# Mutations in a nanobody directed at a DUF192 domain-containing protein

Target, a DUF192 domain-containing protein from Verrucomicrobiota: MNKLLRHIILFLAVLLSACDDKTRNKNDGPKTRFSIQVGDKTVQARITCTEKERQRGLMHVKSMPENEGMLFLARKPEKHGFWMKNTLIPLDIGYFCSDGLLREVHPMYPRNLDSVHSLRDDIRYALEMNQGWFQQNGIIPGARLGLDSVADAIRRRGYSPNLWID

Starting nanobody, numbered sequentially along the chain: DVQLVESGGGLVQPGGSLRLSCAASGDTSNIFGMGWYRQAPGKQRELVATIWDDGDTDYADSVKGRFTISRDNAKNTVYLQMNSLRPEDTAVYYCNALKLGPELDTVEYWGQGTLVTVSS

Predicted structure:
Amino acid sequence: MNKLLRHIILFLAVLLSACDDKTRNKNDGPKTRFSIQVGDKTVQARITCTEKERQRGLMHVKSMPENEGMLFLARKPEKHGFWMKNTLIPLDIGYFCSDGLLREVHPMYPRNLDSVHSLRDDIRYALEMNQGWFQQNGIIPGARLGLDSVADAIRRRGYSPNLWID
Amino acid sequence: DVQLVESGGGLVQPGGSLRLSCAASGDTSNIFGMGWYRQAPGKQRELVATIWDDGDTDYADSVKGRFTISRDNAKNTVYLQMNSLRPEDTAVYYCNALKLGPELDTVEYWGQGTLVTVSS
Repeated sequence: MNKLLRHIILFLAVLLSACDDKTRNKNDGPKTRFSIQVGDKTVQARITCTEKERQRGLMHVKSMPENEGMLFLARKPEKHGFWMKNTLIPLDIGYFCSDGLLREVHPMYPRNLDSVHSLRDDIRYALEMNQGWFQQNGIIPGARLGLDSVADAIRRRGYSPNLWID
Repeated sequence: DVQLVESGGGLVQPGGSLRLSCAASGDTSNIFGMGWYRQAPGKQRELVATIWDDGDTDYADSVKGRFTISRDNAKNTVYLQMNSLRPEDTAVYYCNALKLGPELDTVEYWGQGTLVTVSS
């Protein structure tokens, strides 16, 4: 049985209960989809702001609309690994550096407990989309994550963008 | 360091109802999801329902509309109300908890299971 020590995402979680940004919408939470720019495309992505949100990821999701996804935020550049425990749909993961440049895209298969590791050790953001989305939309390494759109989503979740954006 | 104790299983006629309970004890801080799986003889264990720490829920298609998961946070207890039971619901039902571990990983806990038999 391989429920042993799995290290999907190593993020430093900071509880920011005192960081009440005036742009916060009280209806925005972990399930809100934000418009996030990826190259010349716009996705509707949830963002993960706490470690519990990052660990839950897309567990138990049975289907996801074509342009929906989940954006994972790291507090510092690092090597990442994502696994598909309790994840029922095939995904691709795109790894981005701090400047928002897409560096790597990897397939992820349902219920595969082997982590899909970044090759680089300076990854700051990870975007999970339905498998095939990057290829179908012509989004390849060198495409840019729209950090202004990410910053707006972070503020709407009630956090400071400075935690995740330089 | 989390213990899960299921109760409420038993024998019931088709169309009947049962309510399962799962009490969590020990270090229950940082549990972010709790739920139920089931395993019928000769079958793989399958998800039945999950309730997340934000109140969101997920259901297997085979039980949607018949089963309801709920939580009492004060008691660290999760319930599964099973209505309109069918012979196909016969299984050992296992409580599951997902906890954020000390290395910021997911740690899984399981109960010992409670048998539900739906038979005339």

All structures and binding outcomes reported here were computed, not measured.

1. The first variant combined Phe32Met, Asp56Tyr and Asp105Ser. Phe32, in CDR1, had rested against target Lys52, Gln55 and Arg56. Asp56, in CDR2, had formed salt bridges with target Lys31 and Arg56, and Asp105, in CDR3, had grazed target Gln55. Were the binder to take on these mutations, the predicted result would be a large loss of binding. No reliable pose emerged, possibly because an aromatic surface and a complementary charge disappeared together. The starting sequence remained the working design.

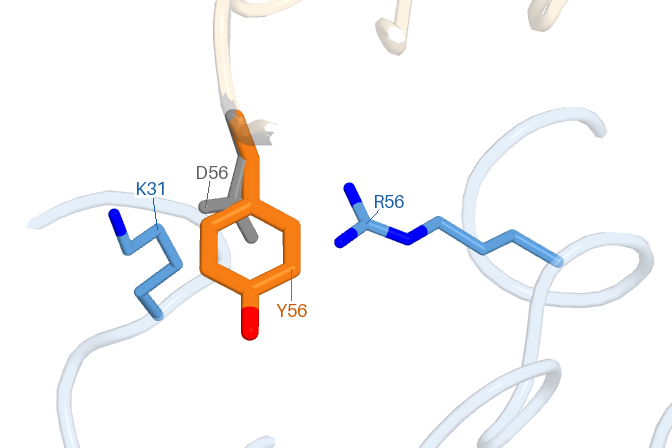
Asp56Tyr overlaid on the earlier pose, with the old side chain in gray, the new one in orange and target Lys31 and Arg56 in blue. These views use one predicted model apiece and draw its polar contacts as dashes; only those that persist from model to model count as bonds in the text.

2. Asp53Asn and Asp56Ser neutralized CDR2 residues that had paired with target Lys52 and with target Lys31 and Arg56, respectively. Against the working design, the variant was predicted to lose on binding. It adopted a different pose, in which neither new residue held a steady target contact. Neutral polar groups probably could not replace carboxylates against this positively charged patch.

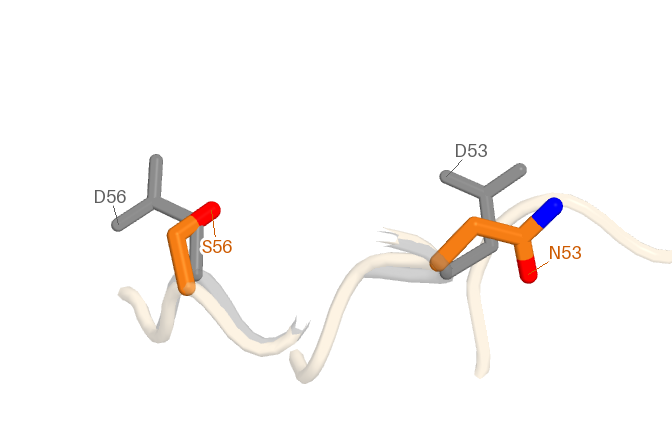
Asp56Ser and Asp53Asn, with the old binder overlaid on the new pose and no target residue near enough to draw.

3. Phe32Asp, Trp52Tyr and Asp56Tyr were tested together. Trp52, in CDR2, had lain against target Arg56, Met59 and His60, so all three original residues touched that arginine. Engineered into the working design, the mutations greatly loosened predicted binding. The complex could not be modelled with confidence. Stripping away the packing and charge around target Arg56 was a plausible cause.

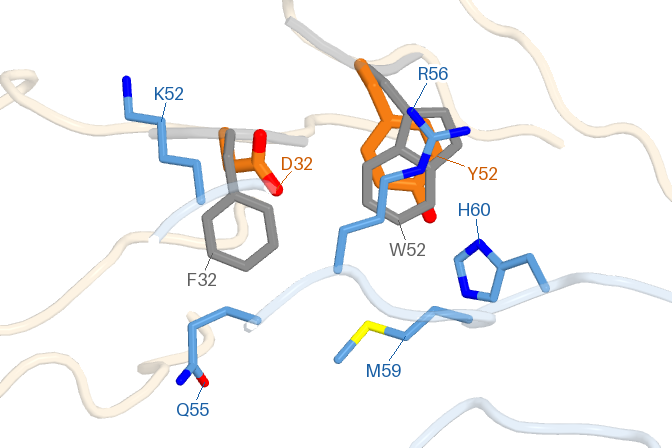
Phe32Asp and Trp52Tyr overlaid on the earlier pose, with target Lys52, Gln55, Arg56, Met59 and His60.

4. Asp54Ala removed a CDR2 residue salt-bridged to target Arg56, and Leu100Tyr enlarged a CDR3 residue that packed against target Glu51. The changes hurt predicted binding severely, and no dependable pose was found. Alanine cannot form the ion pair, and tyrosine may have crowded the target helix, but the two effects were not separated.

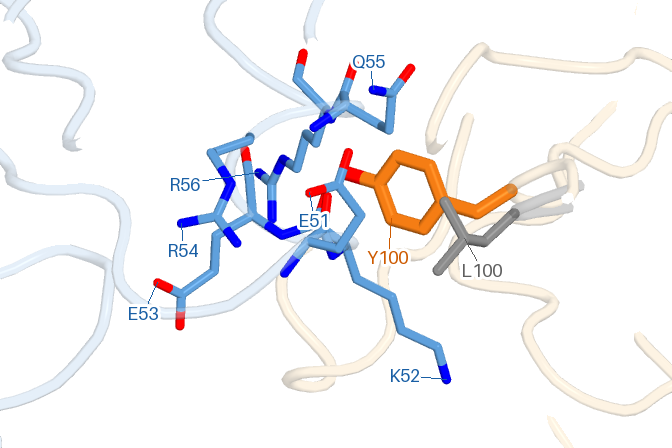
Leu100Tyr overlaid on the earlier pose, with target Glu51 through Arg56.

5. Leu104Gly and Asp105Glu altered neighboring CDR3 positions. Leu104 had packed against target Glu51 and hydrogen-bonded through its backbone to target Gln55, which Asp105 only brushed. Were the binder to take on both, the expected result would be essentially no change in binding. Gly104 gave up the packing but kept the hydrogen bond, and Glu105 remained peripheral, suggesting that the leucine side chain was dispensable. The variant was not carried forward.

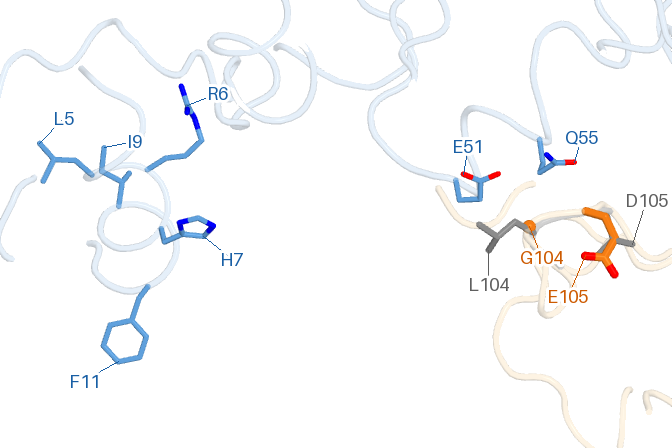
Leu104Gly and Asp105Glu, with target Glu51, Gln55 and residues near the target's N terminus.

6. Asp105Glu was next paired with Glu103Gln, also in CDR3. Glu103 had made no stable target contact, and Asp105 had lain at the edge of target Gln55. Against the working design, this pair was predicted to win on binding. Neither position gained a contact, but binder Leu100 now also packed against target Lys52 and Gln55. The effect may have been indirect, through a change in how the loop settled on the helix. This variant became the working design.

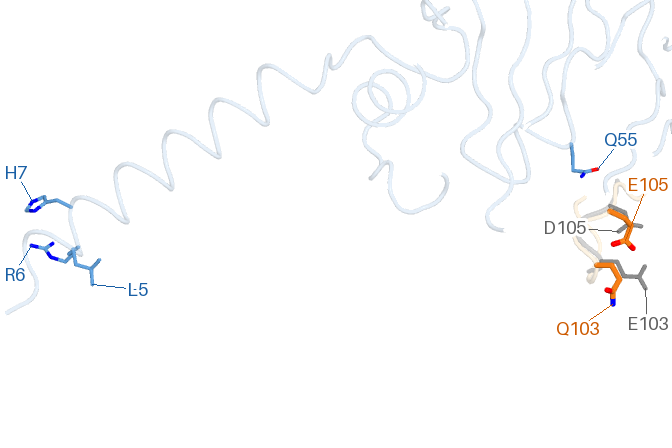
Asp105Glu and Glu103Gln, with target Leu5, Arg6, His7 and Gln55.

7. Trp52Gln replaced the ring that lay against target Arg56, Met59 and His60, while Glu105His changed a residue marginally touching target Gln55. Engineered into the working design, these mutations sharply weakened computed binding and left the pose uncertain. The tryptophan was the likelier source of the loss, since glutamine offers no broad, flat surface for arginine, methionine and histidine side chains to rest on.

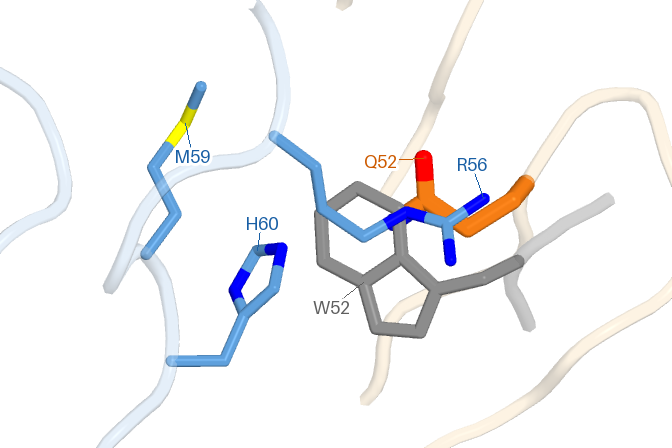
Trp52Gln, with target Arg56, Met59 and His60.

8. Tyr59Leu in CDR2 was combined with Leu104Phe. Tyr59 had made a backbone hydrogen bond to target Lys62, and Leu104 had contacted target Glu51 and Gln55. The changes were predicted to hurt binding badly. Both new residues nevertheless reproduced the old interactions, so the contacts did not explain the result.

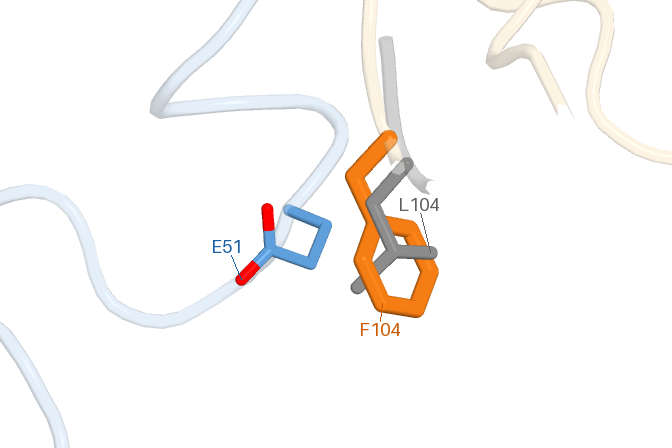
Leu104Phe, with target Glu51.

9. The next variant carried Tyr59Phe, Leu100Phe and Thr106Val. Tyr59 had bonded through its backbone to target Lys62, and Leu100 had packed along target Glu51, Lys52 and Gln55. Thr106, in CDR3, had hydrogen-bonded to that glutamine through both backbone and side chain. Were the binder to take on this set, the predicted result would be a major loss of binding. No trustworthy pose was obtained. Valine resembles threonine in shape but lacks its hydroxyl, and a rigid ring at position 100 may have fitted the helix poorly.

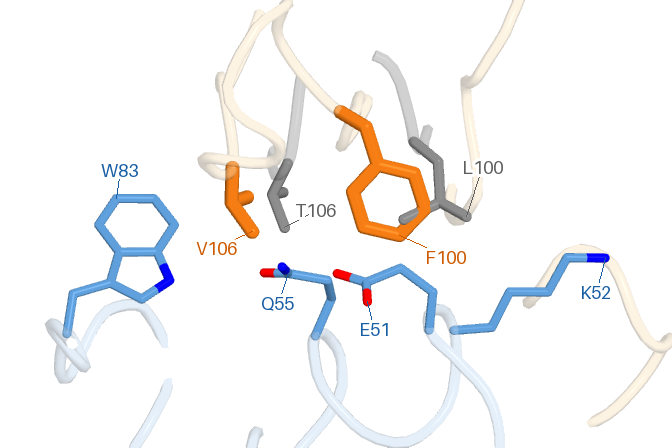
Leu100Phe and Thr106Val, with target Glu51, Lys52, Gln55 and Trp83.

10. Ile31Phe in CDR1 accompanied Glu105Asp and Thr106Ile. Ile31 had lightly touched target Lys52, Glu105 had skimmed target Gln55, and Thr106 had hydrogen-bonded to the same glutamine. Against the working design, the variant was predicted to lose by a wide margin. Phe31 gained a backbone hydrogen bond to target Lys52, and Asp105 stayed marginal. Ile106 packed against target Gln55 and Trp83 without hydrogen bonding, while binder Leu100 lost contact with target Lys52. Nonpolar packing appeared to be a poor substitute for hydrogen bonds to the glutamine, although the mutations were not tested singly.

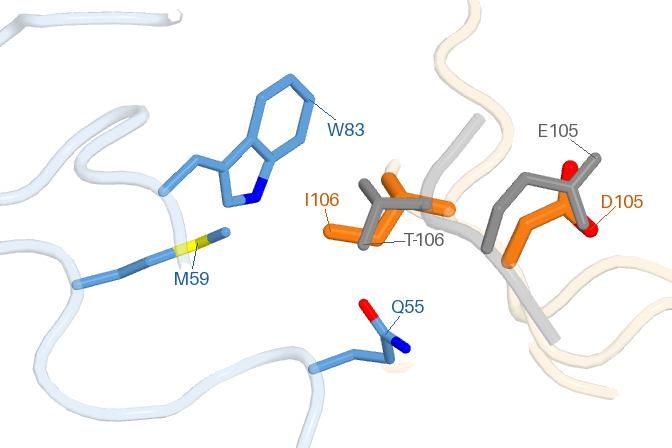
Thr106Ile and Glu105Asp, with target Gln55, Met59 and Trp83.

11. Asn30Tyr in CDR1 was introduced with Asp56Tyr and Glu105Ala. Asn30 and Glu105 had only fringe contacts, with target Lys52 and Gln55 respectively, whereas Asp56 had packed and formed salt bridges with target Lys31 and Arg56. Engineered into the working design, the mutations loosened predicted binding substantially, with no credible pose. As in earlier variants lacking Asp56, the missing negative charge was a likely contributor.

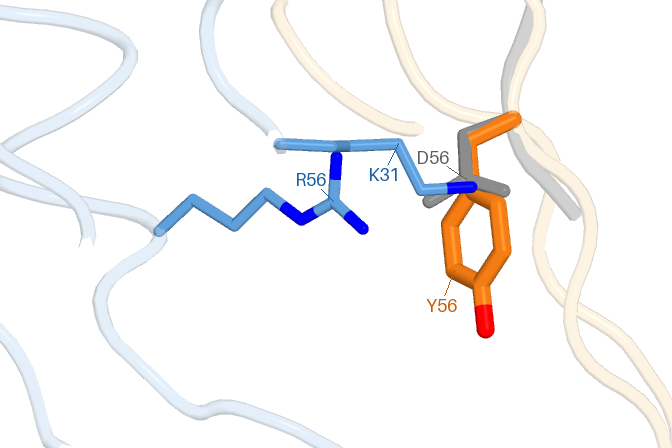
Asp56Tyr overlaid on the earlier pose, with target Lys31 and Arg56.

12. Phe32Tyr, Leu104Gly and Glu108Asp were applied together. Phe32 had packed against target Lys52, Gln55 and Arg56, Leu104 had contacted target Glu51 and Gln55, and Glu108, in CDR3, had paired with target Lys85. The changes helped predicted binding. Tyr32 kept the same packing partners, Gly104 retained only the backbone bond to target Gln55, and Asp108 preserved the salt bridge. A hydroxyl may suit the polar surroundings of position 32, and a shorter acid has less flexibility to lose on binding, but no new contact accounted for the gain. All three mutations entered the working design.

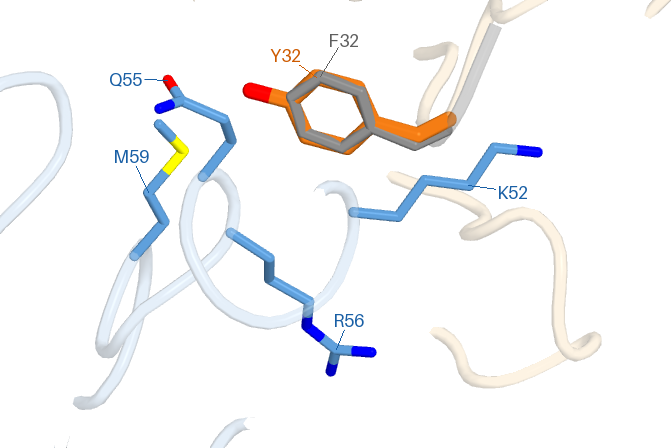
Phe32Tyr, with target Lys52, Gln55, Arg56 and Met59.

13. Thr50Pro, Trp52Asp and Tyr59Phe all fell in CDR2. Thr50 had packed against and hydrogen-bonded to target His60, Trp52 had covered target Arg56, Met59 and His60, and the Tyr59 backbone had engaged target Lys62. Were the binder to adopt these mutations, the expected result would be a steep loss of binding. The model gave no reliable placement. Proline lacks the hydroxyl and can distort a strand, and aspartate, despite the nearby target arginine, probably could not compensate for the missing ring.

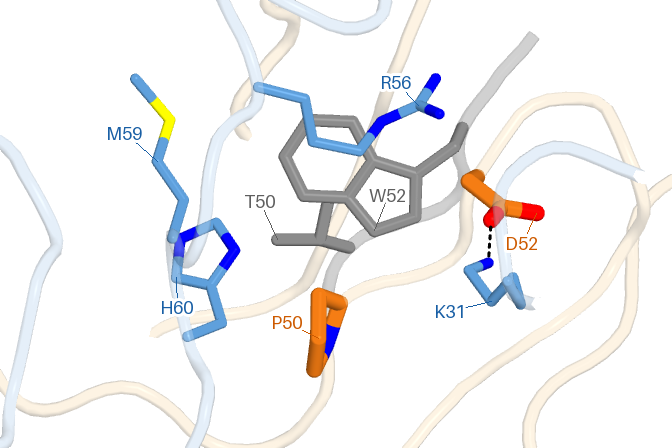
Trp52Asp and Thr50Pro, with target Lys31, Arg56, Met59 and His60.

14. Trp52Tyr reduced the ring contacting target Arg56, Met59 and His60, and Gly104Asp added a side chain where only the backbone had met target Gln55. Against the working design, the pair was predicted to lose heavily. Tyr52 reached only target Arg56, and binder Thr50 lost its hold on target His60. Asp104 kept the backbone bond but pressed against the like-charged target Glu51. Binder Asp56 and Asp61 gained packing on target Arg56 and Lys62, respectively, which apparently did not offset the reduced coverage and the repulsion.

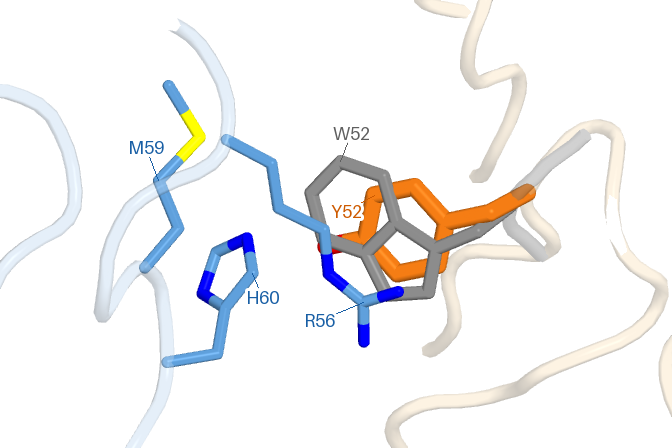
Trp52Tyr, with target Arg56, Met59 and His60.

15. Asn30Tyr and Tyr32Ser moved the aromatic group within CDR1. Asn30 had grazed target Lys52, while Tyr32 had lain across target Lys52, Gln55 and Arg56. Engineered into the working design, the mutations greatly weakened modelled binding, and the pose became unreliable. Serine was probably too small to span those long side chains, and a ring at position 30 did not make up for it.

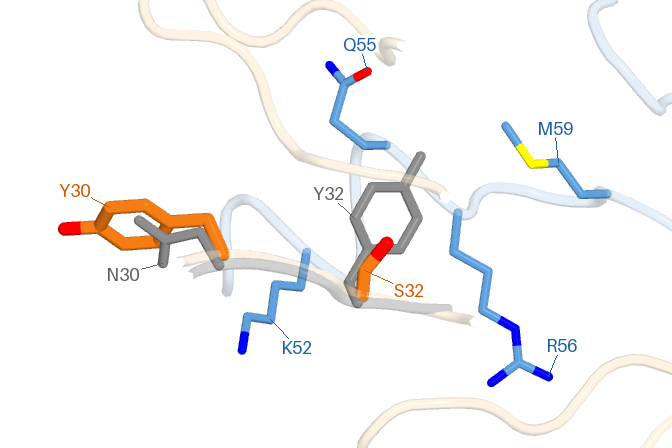
Tyr32Ser and Asn30Tyr overlaid on the earlier pose, with target Lys52, Gln55, Arg56 and Met59.

16. Tyr32Phe and Glu105Asp restored two starting residues, alongside Leu98Asp in CDR3. Tyr32 had packed against target Lys52, Gln55 and Arg56, Glu105 had brushed target Gln55, and Leu98 had lightly touched target Met59, Lys85 and Asn86. The changes were predicted to hurt binding considerably, and no confident complex resulted. Because Phe32 and Asp105 had been compatible with the starting pose, Leu98Asp was the main suspect, perhaps through placing a charge beside the nonpolar target methionine.

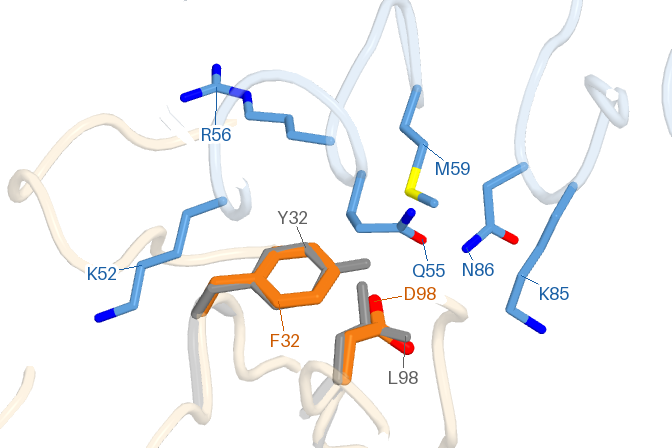
Tyr32Phe and Leu98Asp overlaid on the earlier pose, with target Lys52, Gln55, Arg56, Met59, Lys85 and Asn86.

17. Asp56Gln was paired with Leu100Phe. Asp56 had formed salt bridges with target Lys31 and Arg56, and Leu100 had fitted against target Glu51, Lys52 and Gln55. Were the binder to take on both, the computed result would be a large loss of binding. No firm pose was found. Loss of the charge at position 56 and an aromatic ring at position 100 had each featured in earlier weaker variants, so either could have been responsible.

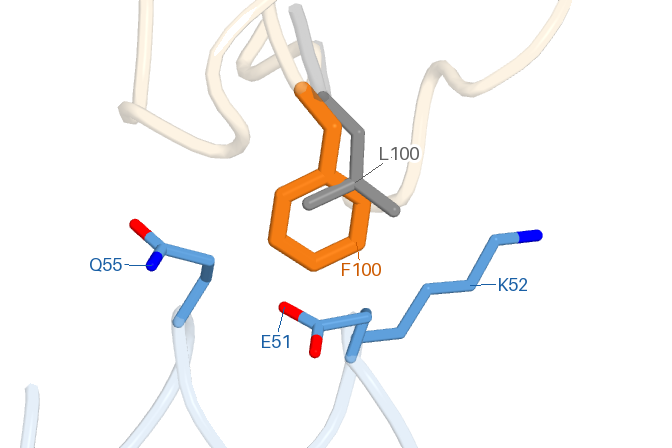
Leu100Phe overlaid on the earlier pose, with target Glu51, Lys52 and Gln55.

18. Ile31Val shortened a residue that scarcely touched target Lys52, and Asp53Gly removed the side chain salt-bridged to that lysine. Against the working design, the variant was predicted to fall far behind, and its pose was uncertain. The lost ion pair seemed the likelier cause, although glycine might also have made CDR2 more flexible.

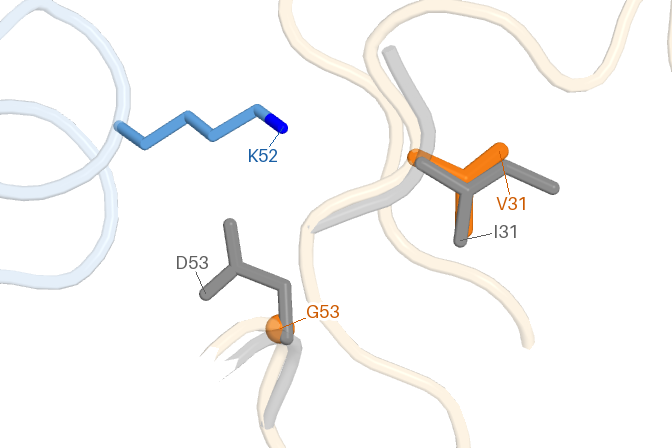
Asp53Gly and Ile31Val overlaid on the earlier pose, with target Lys52.

The best design overall was variant 12, carrying Phe32Tyr, Glu103Gln, Leu104Gly, Asp105Glu and Glu108Asp. It had a confidently modelled interface and was predicted to bind far better than the starting nanobody.

Final sequence: DVQLVESGGGLVQPGGSLRLSCAASGDTSNIYGMGWYRQAPGKQRELVATIWDDGDTDYADSVKGRFTISRDNAKNTVYLQMNSLRPEDTAVYYCNALKLGPQGETVDYWGQGTLVTVSS

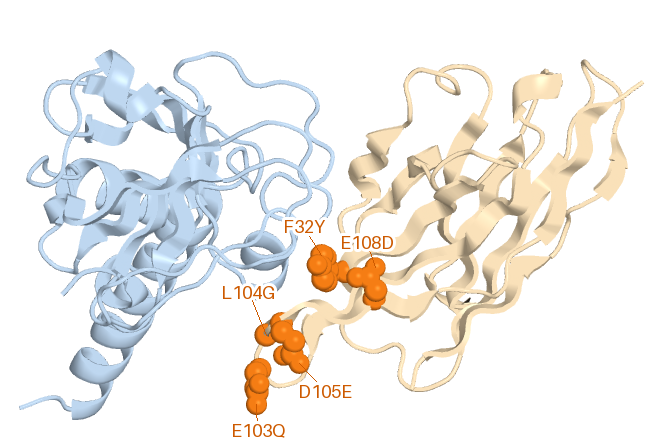
The final complex, with the target in pale blue, the binder in pale orange and side chains that differ from the start as orange spheres.

Because mutations were always tested in groups, the preferences at single positions remained inferences. The predictions favored acidic binder residues facing the target's basic ones: Asp53 with target Lys52, Asp54 with target Arg56, and Asp56 with target Lys31 and Arg56. Framework Asp61 paired with target Lys62, and an acid at position 108 with target Lys85.

For packing, they favored tryptophan at binder position 52, over target Arg56, Met59 and His60, and an aromatic ring at position 32, tyrosine in the best design, across target Lys52, Gln55 and Arg56. Binder Thr50 hydrogen-bonded to target His60, against which Leu47 and Asp58 also packed, and the Tyr59 backbone engaged target Lys62. In CDR3, the favored arrangement placed leucine at position 100 along the target helix, with the Gly104 backbone and Thr106 hydrogen-bonding to target Gln55. Gln103 and Glu105 accompanied a predicted gain despite having little direct contact.

The predictions disfavored variants that neutralized Asp53, Asp54 or Asp56, shrank Trp52, removed the ring at position 32, put an aromatic residue at 100 or a nonpolar one at 106, or introduced an acid at 98 or at 104, beside target Glu51.